A nanobody against a SET domain-containing protein: replacements at the interface, trial by trial

Target, SET domain-containing protein from Chitinophagales: MELLENQLTVKISTLPNAGKGLFTKKAIIKGDKIVEYTGKITTWKEVEHTEGTNPYIFYVNKNHVIDASKDESSIAKYANDARGLTRITGLVNNTEFVEEGTRVFLIATKDIPKGGEIFVGYGKEYWDTVKFNMKIDKDAAAKKAAGTKKKKKKAKK
Binder at the start, a 122-residue nanobody: QVQLVESGGGLVQAGGSLRLSCAASGSISSFYLTGWYRQAPGKQRELVAVIRSDGNSAYADSVEGRSTISSDNAKNTVYLQLSSLKPEDTAVYYCNAKRSPFIFGGGGGQYWGQGTQVTVSS

Backbone model:
């Protein structure tokens, strides 16, 4: 591999509650091609995408979908978005997804210092969907909590 | 390619009801999230209602209690039932569908319909 994969590491993200993040052990220069978004190559028809359980789907076209959830060696999937739901002053996105044919890479848009976390923008469509899901889940949880209070009240009788 | 076509708009008296339909040219079961938005003259487009593939839904506060979103997968159609219509509900109503909750990349994330006009007269 000619990419920078051998200098990357996965550890807890500097963003609160973001889980794992992707970091570099050596400085990265603006314009560097860092790592490929790898995974199982499949089709839109075949990939399970309707249940909301797979956060690692990259859509290139209907006949080329990259599913990183099933590829233990894929580390590009751990790059977080610094401009998502949680934002920390001074943390900004420093890479972008770039499609070259059907292959997808993280490319540096800024210099990244030694030990720095790699961040990539996921896009507005991604975050809009997250927000709608949060509202749906909040409303569903409120209905469940109300039902649980009714059940507890009846059981204490 | 997937197309979304809205219908069921029109002129209605205040207090009346309408059912809007959004027919998809492909299978609606392939969409994770389908919803209705509206845009009144001089205002920004706003959410009205969304339905998720698991059947759960959410509504904007402005229509809560007087609207119902539903889907019929056999007909590849999502419906928005509006009741107790007010002049403030006058807008172009748009259907939107999203393929996946956590999709990266371009060109395949979502689709919009052309819109259907709803006019509520007092």
């Amino acid at each position: 591999m000619e990419l920078l994969e051998n200098q990357l590491t996965v550890k807890i993200s500097t963003l609160p509650n973001a889980g794992k993040g992707l970091f570099t052990k050596k400085a990265i220069i603006k314009g560097d091609k860092i790592v490929e978004y790898t995974g199982k190559i499949t089709t839109w028809k075949e990939v399970e995408h309707t249940e909301g359980t797979n956060p690692y789907i990259f859509y290139v076209n209907k006949n080329h979908v990259i599913d990183a959830s099933k590829d233990e060696s894929s580390i590009a999937k751990y790059a977080n978005d610094a401009r998502g739901l949680t934002r920390i002053t001074g943390l900004v996105n420093n890479t972008e997804f770039v499609e070259e044919g059907t292959r997808v890479f993280l490319i540096a848009t800024k210099d990244i210092p030694k030990g720095g976390e790699i961040f990539v923008g996921y896009g507005k469509e991604y975050w809009d969907t997250v927000k709608f899901n949060m509202k749906i889940d909040k409303d569903a949880a409120a209905k469940k909590a109300a039902g649980t209070k009714k059940k507890k009240k009846k059981a204490k009788k | 390619q997937v197309q979304l076509v809205e219908s069921g708009g029109g002129l209605v008296q205040a207090g009346g009801s309408l059912r809007l339909s959004c027919a998809a040219s492909g299978s609606i079961s392939s969409f994770y999230l389908t919803g209705w938005y509206r845009q009144a003259p001089g205002k920004q487009r706003e959410l009205v209602a969304v339905i998720r593939s698991d059947g759960n839904s959410a509504y904007a506060d402005s229509v809560e209690g007087r609207s119902t979103i539903s889907s019929d997968n056999a007909k590849n159609t999502v419906y928005l039932q509006l009741s107790s219509l007010k002049p403030e509900d006058t807008a172009v109503y748009y259907c939107n569908a999203k393929r996946s909750p956590f999709i990266f990349g371009g060109g395949g994330g979502q689709y919009w319909g052309q819109g259907t006009q709803v006019t509520v007269s007092s």

The site on the target has two parts. One is a mostly nonpolar groove lined by W44, I57 and Y59, leading to a cluster of aromatic residues: Y37, F58, F97, Y122 and Y126. The other is a helical region with charged and polar residues, including N133, K135 and D137. In the starting design, the binder's CDR3 covered the first part: R99 and I103 lay against the target's W44, F102 against its P55, Y126 and V130, and F104 among the aromatic cluster. The binder's CDR1 and CDR2 covered the second, where R52 formed a salt bridge with the target's D137 and Y32 a hydrogen bond with its N133.

Structures and binding outcomes here all come from computation; no assay has tested them. Each trial altered the best design so far, called the baseline, and a design became the new baseline only if it ranked higher. Binder residues are numbered sequentially along the chain.

1. Trial 1 made the replacements F104→L + G107→N. The design ranked far higher than the start and became the baseline. L104 kept every contact of F104, including those with the target's Y37, F58, F97, Y122 and Y126 and the backbone pairing with its I57 and Y59. N107 only grazed the target's E125. A smaller nonpolar side chain may have suited the aromatic pocket better, but the two replacements were not separated.

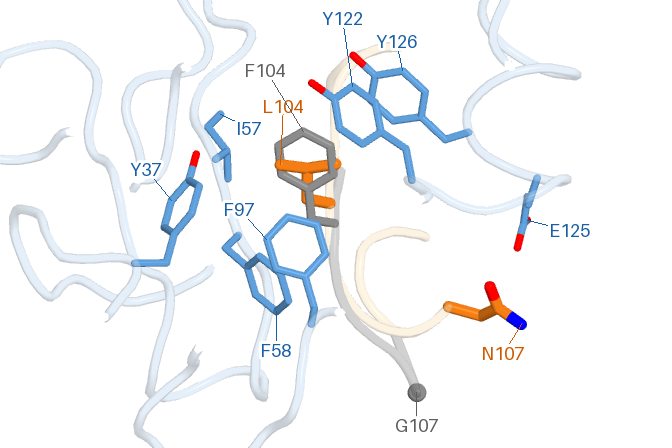
Binder replacements F104→L and G107→N (old side chains gray, new ones orange) near the target's Y37, F58, F97, Y122, E125 and Y126 (blue). These views use one predicted model apiece and draw its polar contacts as dashes; only those that persist from model to model count as bonds in the text.

2. Trial 2 combined R99→Y + S100→L + F102→W. It was expected to be a far weaker binder, and the baseline stayed. R99 had hydrogen-bonded to the target's H49 and to the backbone of its W44 and K45; Y99 kept only packing, on W44 and E48. L100 exchanged H49 for W44. W102 lost the target's G52, N54 and V130 while gaining T53. The larger tryptophan was perhaps harder to accommodate.

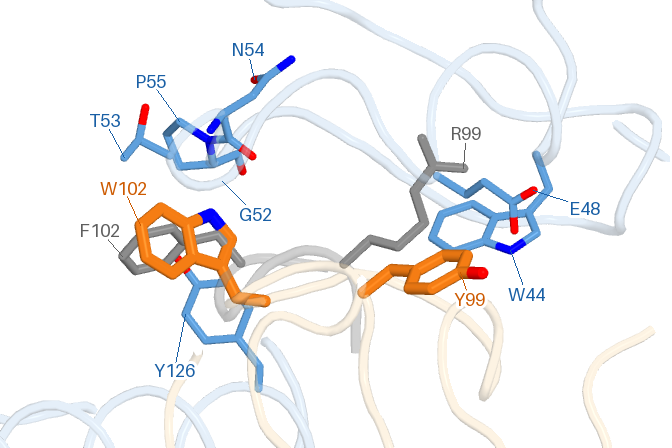
Binder replacements R99→Y and F102→W near the target's W44, E48, G52, T53, N54, P55 and Y126.

3. Trial 3 brought in P101→D + N107→R + G109→I. These were predicted to be strongly deleterious together, so the baseline was unchanged. D101 still touched the target's G52 and added a hydrogen bond to its backbone, and I109 packed on the target's Y59. R107, however, had no steady contact, and the salt bridge between the binder's E64 and the target's K135 disappeared. Losing that pairing of opposite charges may have contributed.

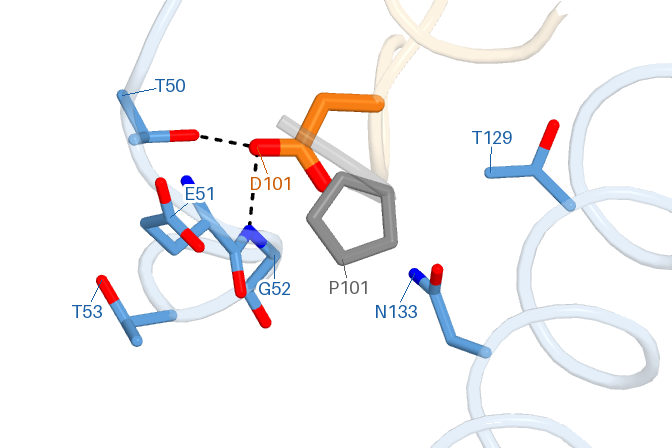
Binder replacement P101→D near the target's T50, E51, G52, T53, T129 and N133.

4. Trial 4 tested R99→L + I103→L. The pair ranked lower, and the baseline was kept. L99 still packed on the target's W44 but lost H49 and all of R99's hydrogen bonds. L103 stayed on W44 and exchanged the target's I57 for Y59. Leucine's side chain cannot form hydrogen bonds, and here nothing may have made up for them.

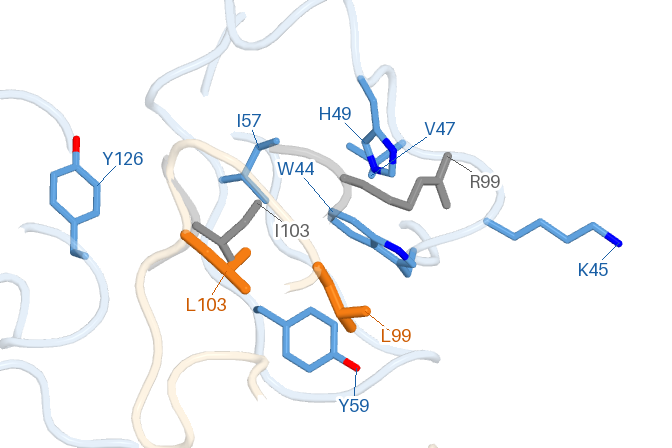
Binder replacements R99→L and I103→L near the target's W44, K45, V47, H49, I57, Y59 and Y126.

5. Trial 5 joined S57→Y + R99→Y + L104→F. The result was expected to be a weaker binder than the baseline, which remained in place. Y57 gained a hydrogen bond to the target's K143. Y99 again kept only W44, and F104 no longer packed on the target's Y37 or F97, though its backbone pairing survived. The losses at 99 and 104 probably outweighed the gain at 57.

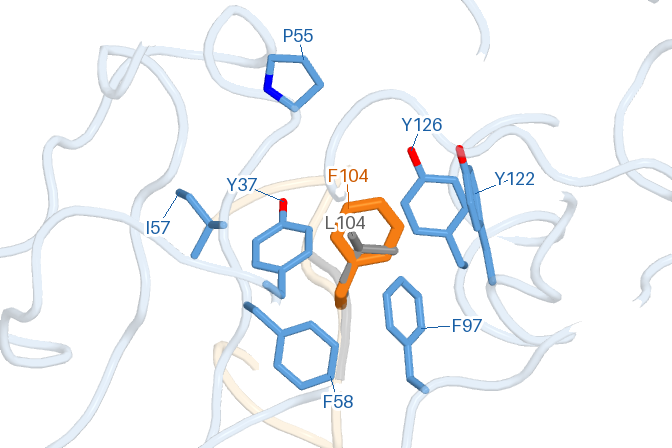
Binder replacement L104→F near the target's Y37, P55, I57, F58, F97, Y122 and Y126.

6. Trial 6 paired I103→L + G106→L. It ranked far lower, leaving the baseline as it was. L103 held on to the target's W44 and I57 and added Y59, while L106 made only slight contact with E99, where G106 had made none that lasted. These contacts do not explain so large a drop.

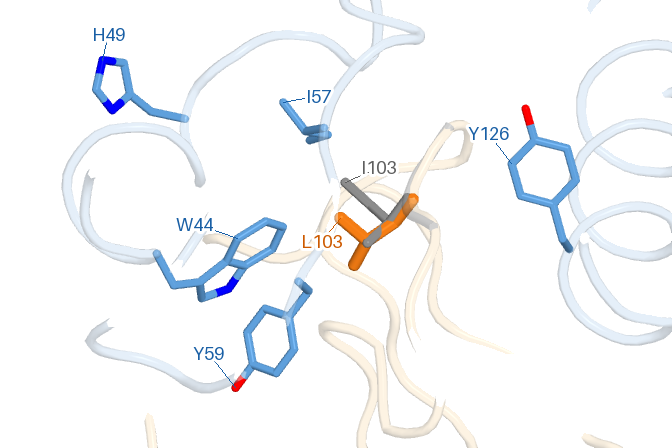
Binder replacement I103→L near the target's W44, H49, I57, Y59 and Y126.

7. Trial 7 assembled R99→L + I103→L + G105→S + G106→L. This set was predicted to be beneficial, and it became the new baseline. L99 and L103 both packed on the target's W44 and Y59. S105 hydrogen-bonded to the backbone of Y59, and L106 now packed on the target's F97, V98 and E99. The binder's Y37 also gained a hydrogen bond to the target's D128. The added nonpolar contact at 106 is a plausible contributor, but trials 4 and 6 show that two smaller subsets of these replacements ranked lower, so credit belongs to the combination.

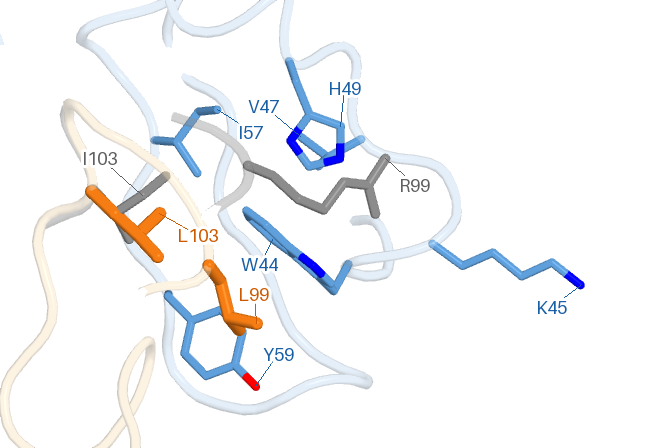
Binder replacements R99→L and I103→L near the target's W44, K45, V47, H49, I57 and Y59.

8. Trial 8 altered four positions: Y32→L + L99→V + S105→L + L106→I. It ranked far lower, and the baseline held. The model could not place this binder with confidence, so its new contacts cannot be described. What was at stake included Y32's hydrogen bond to the target's N133 and S105's to the backbone of the target's Y59. Leucine can form neither through its side chain, which may be part of the reason.

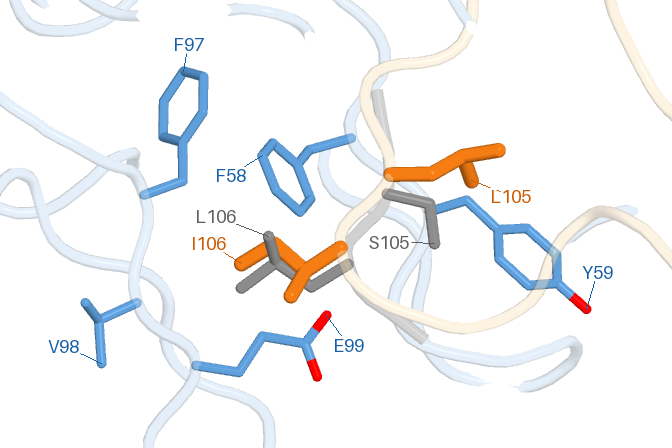
Binder replacements S105→L and L106→I near the target's F58, Y59, F97, V98 and E99.

9. Trial 9 introduced A58→P + L99→E + L104→D. The design was expected to be a far weaker binder; the baseline carried on. Again there was no trustworthy placement. In the baseline, A58 packed on the target's K135 and I136, L99 on its W44 and Y59, and L104 within the aromatic cluster. Putting negative charges at 99 and 104, both in largely nonpolar surroundings, was probably unfavorable.

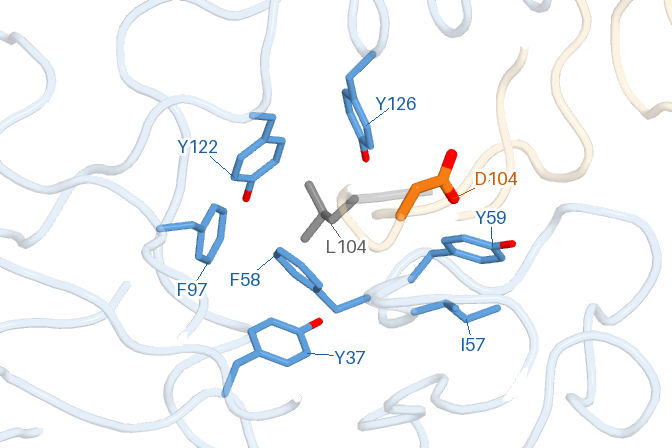
Binder replacement L104→D, laid onto the earlier design's pose, near the target's Y37, I57, F58, Y59, F97, Y122 and Y126.

10. Trial 10 made the changes R52→K + F102→D + L103→F + L104→I. Together they were predicted to be strongly deleterious, and the baseline did not move. This binder, too, could not be placed reliably. F102 had packed on the target's G52, P55 and V130, and a charged aspartate is a poor substitute for a nonpolar ring there. How much each of the other three replacements mattered is unknown.

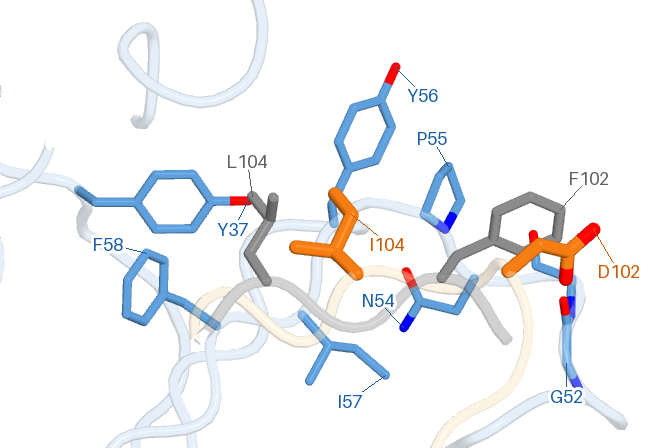
Binder replacements F102→D and L104→I, laid onto the earlier design's pose, near the target's Y37, G52, T53, N54, P55, Y56, I57 and F58.

11. Trial 11 placed two aromatic rings with S100→F + G109→F. It ranked far lower, so the baseline stood. Both rings found contacts: F100 on the target's W44, V47, G52 and I57, and F109 on its E125. Elsewhere, the binder's Y37 lost its hydrogen bond to the target's D128, and R45 lost its backbone hydrogen bond to K124. The added bulk may have shifted the binder at the cost of those contacts.

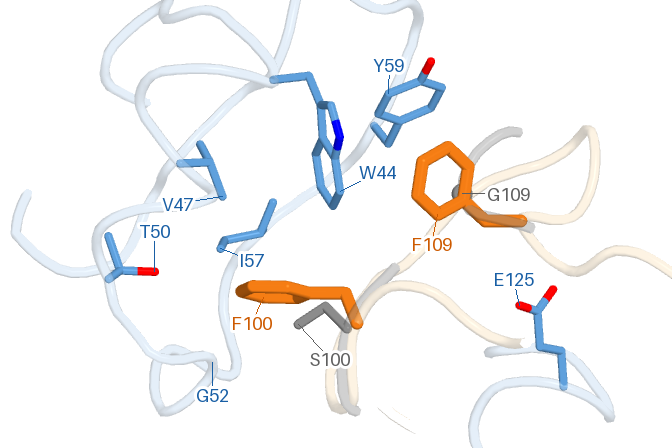
Binder replacements S100→F and G109→F near the target's W44, V47, T50, G52, I57, Y59 and E125.

12. Trial 12 consisted of R52→T + Y59→Q. The outcome was a far weaker expected binder, and the baseline was retained. No dependable placement emerged. R52 had bonded to the target's N133, packed on its I136 and formed a salt bridge with its D137; the binder's Y59 had only grazed F132 and K135. Threonine carries no charge to pair with D137, a likely part of the loss.

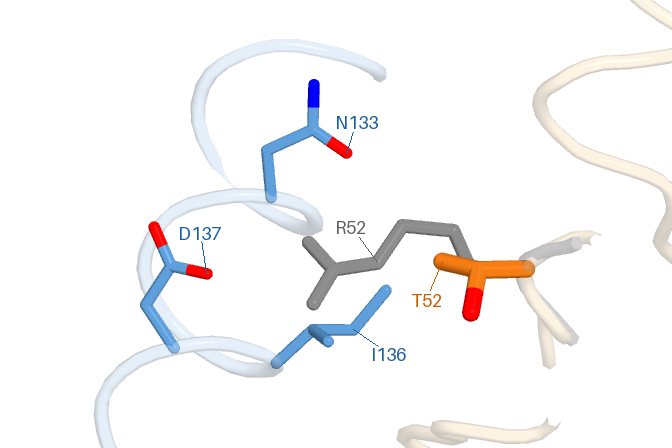
Binder replacement R52→T near the target's N133, I136 and D137.

13. Trial 13 gathered Y59→M + L99→F + L103→N + L106→G. It ranked far lower, with no change of baseline. F99 stayed on the target's W44 but exchanged Y59 for H49. N103 gave up its packing for a hydrogen bond to the backbone of the target's Y59. G106 lost F97, V98 and E99, and M59 touched K135 only lightly. The loss of nonpolar contact at 103 and 106 probably hurt.

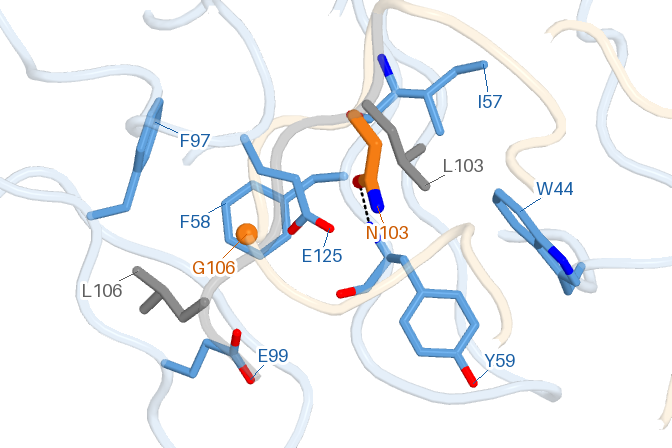
Binder replacements L103→N and L106→G near the target's W44, I57, F58, Y59, F97, E99 and E125.

14. Trial 14 set V50→L + A58→Y + L103→F + S105→T. The design ranked lower, and the baseline remained. Much of the contact pattern survived: L50, F103 and T105 kept their predecessors' partners, while Y58 lost the target's I136. The binder's Q110 gained a hydrogen bond to E125, but its Y37 lost the one to D128. The contacts offer no clear explanation.

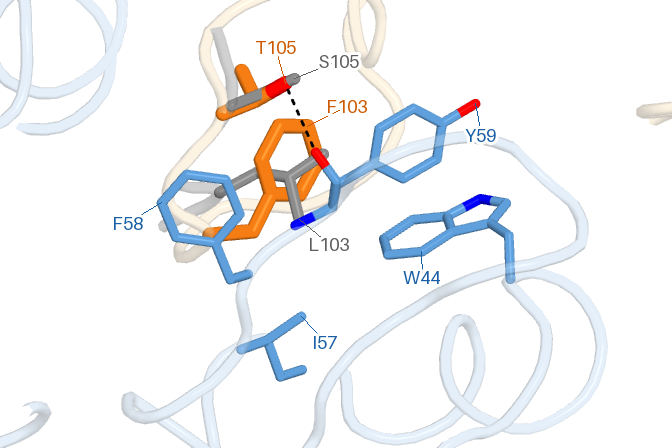
Binder replacements L103→F and S105→T near the target's W44, I57, F58 and Y59.

15. Trial 15 tried F102→R + Q110→Y. It was predicted to be deleterious, and the baseline was kept. R102 retained only the target's P55, losing G52 and V130, while Y110 still packed on E125. The binder's K98 gained a salt bridge with E125, but the Y37 and R45 hydrogen bonds to the target's D128 and K124 were lost. A charged side chain probably suits the surface around P55 and V130 less well than a nonpolar one.

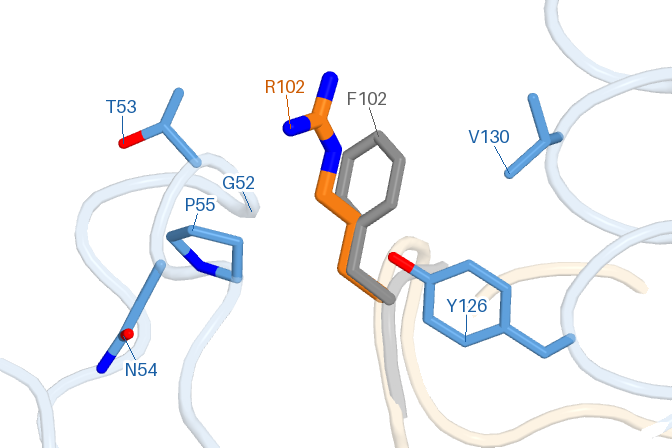
Binder replacement F102→R near the target's G52, T53, N54, P55, Y126 and V130.

16. Trial 16 applied S57→T + L99→R + S100→W + P101→D. This design ranked far lower, and the baseline was untouched. W100 added the target's T50 and I57 to W44, D101 still packed on G52, and T57 changed little. R99 lost the target's Y59, and the framework bonds to D128 and K124 vanished again. Those losses may have outweighed the tryptophan's gains.

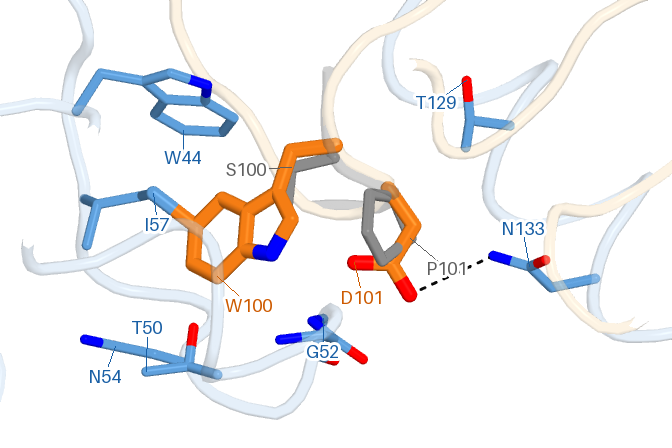
Binder replacements S100→W and P101→D near the target's W44, T50, E51, G52, N54, I57, T129 and N133.

17. Trial 17 changed Y59→F + K98→R + F102→L. It was expected to be a stronger binder and became the baseline. F59 kept the light contacts of its predecessor. R98 packed on the target's E125 and hydrogen-bonded to its T129, and L102 packed on T53 and P55. L106 added F58, although S105 lost its contacts with the target's Y59. The positive charge of R98 beside the acidic E125 is one plausible benefit; the three replacements were not tested apart.

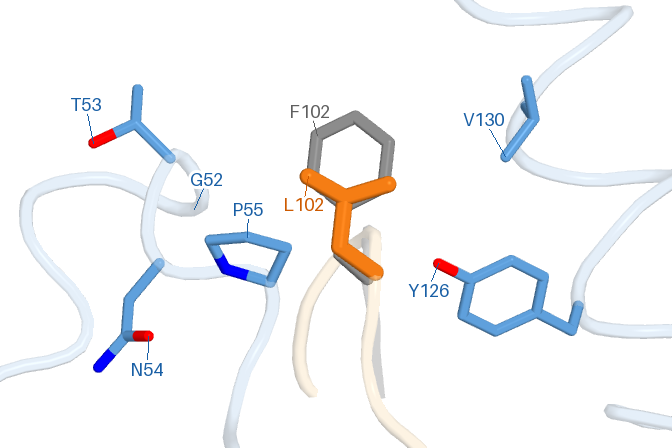
Binder replacement F102→L near the target's G52, T53, N54, P55, Y126 and V130.

The best design overall was the one from trial 17, which ranked far higher than the start.

Final binder: QVQLVESGGGLVQAGGSLRLSCAASGSISSFYLTGWYRQAPGKQRELVAVIRSDGNSAFADSVEGRSTISSDNAKNTVYLQLSSLKPEDTAVYYCNARLSPLLLSLNGGQYWGQGTQVTVSS

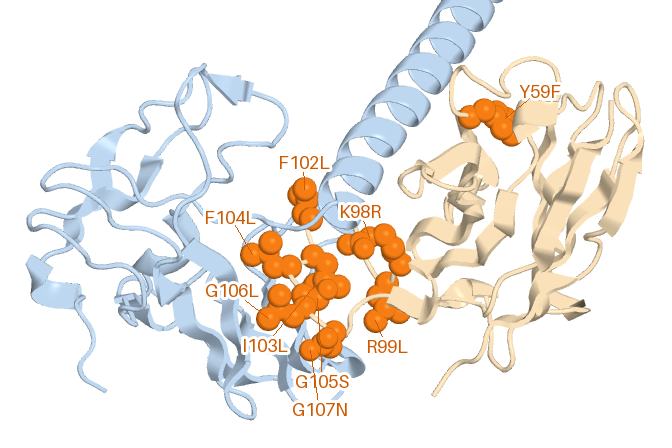
The whole final complex, with the target pale blue, the binder pale orange and the side chains that differ from the start shown as orange spheres.

What this target wants from a binder, as far as the predictions favor anything, is a mostly nonpolar CDR3 with polar and charged support from the other loops. Position 104 carries the aromatic pocket and favored leucine; designs with phenylalanine, isoleucine or aspartate there ranked lower. Leucines at 99, 103 and 106 were favored as part of a set that also had serine at 105, and not in the smaller groupings tried. At 102 a nonpolar side chain was favored, with leucine in the final design, while tryptophan, aspartate and arginine appeared only in lower-ranked ones. In CDR2, R52 pairs with the target's D137, and both designs that replaced it ranked far lower. Y32, which bonds to the target's N133, also seems worth keeping, on the evidence of a single combined trial.

The predictions advise against acidic residues at 99, 101, 102 and 104, and against large side chains at 100 and 109, even when these gain contacts. Nearly every trial changed several positions at once, so these are preferences to test singly, not settled rules.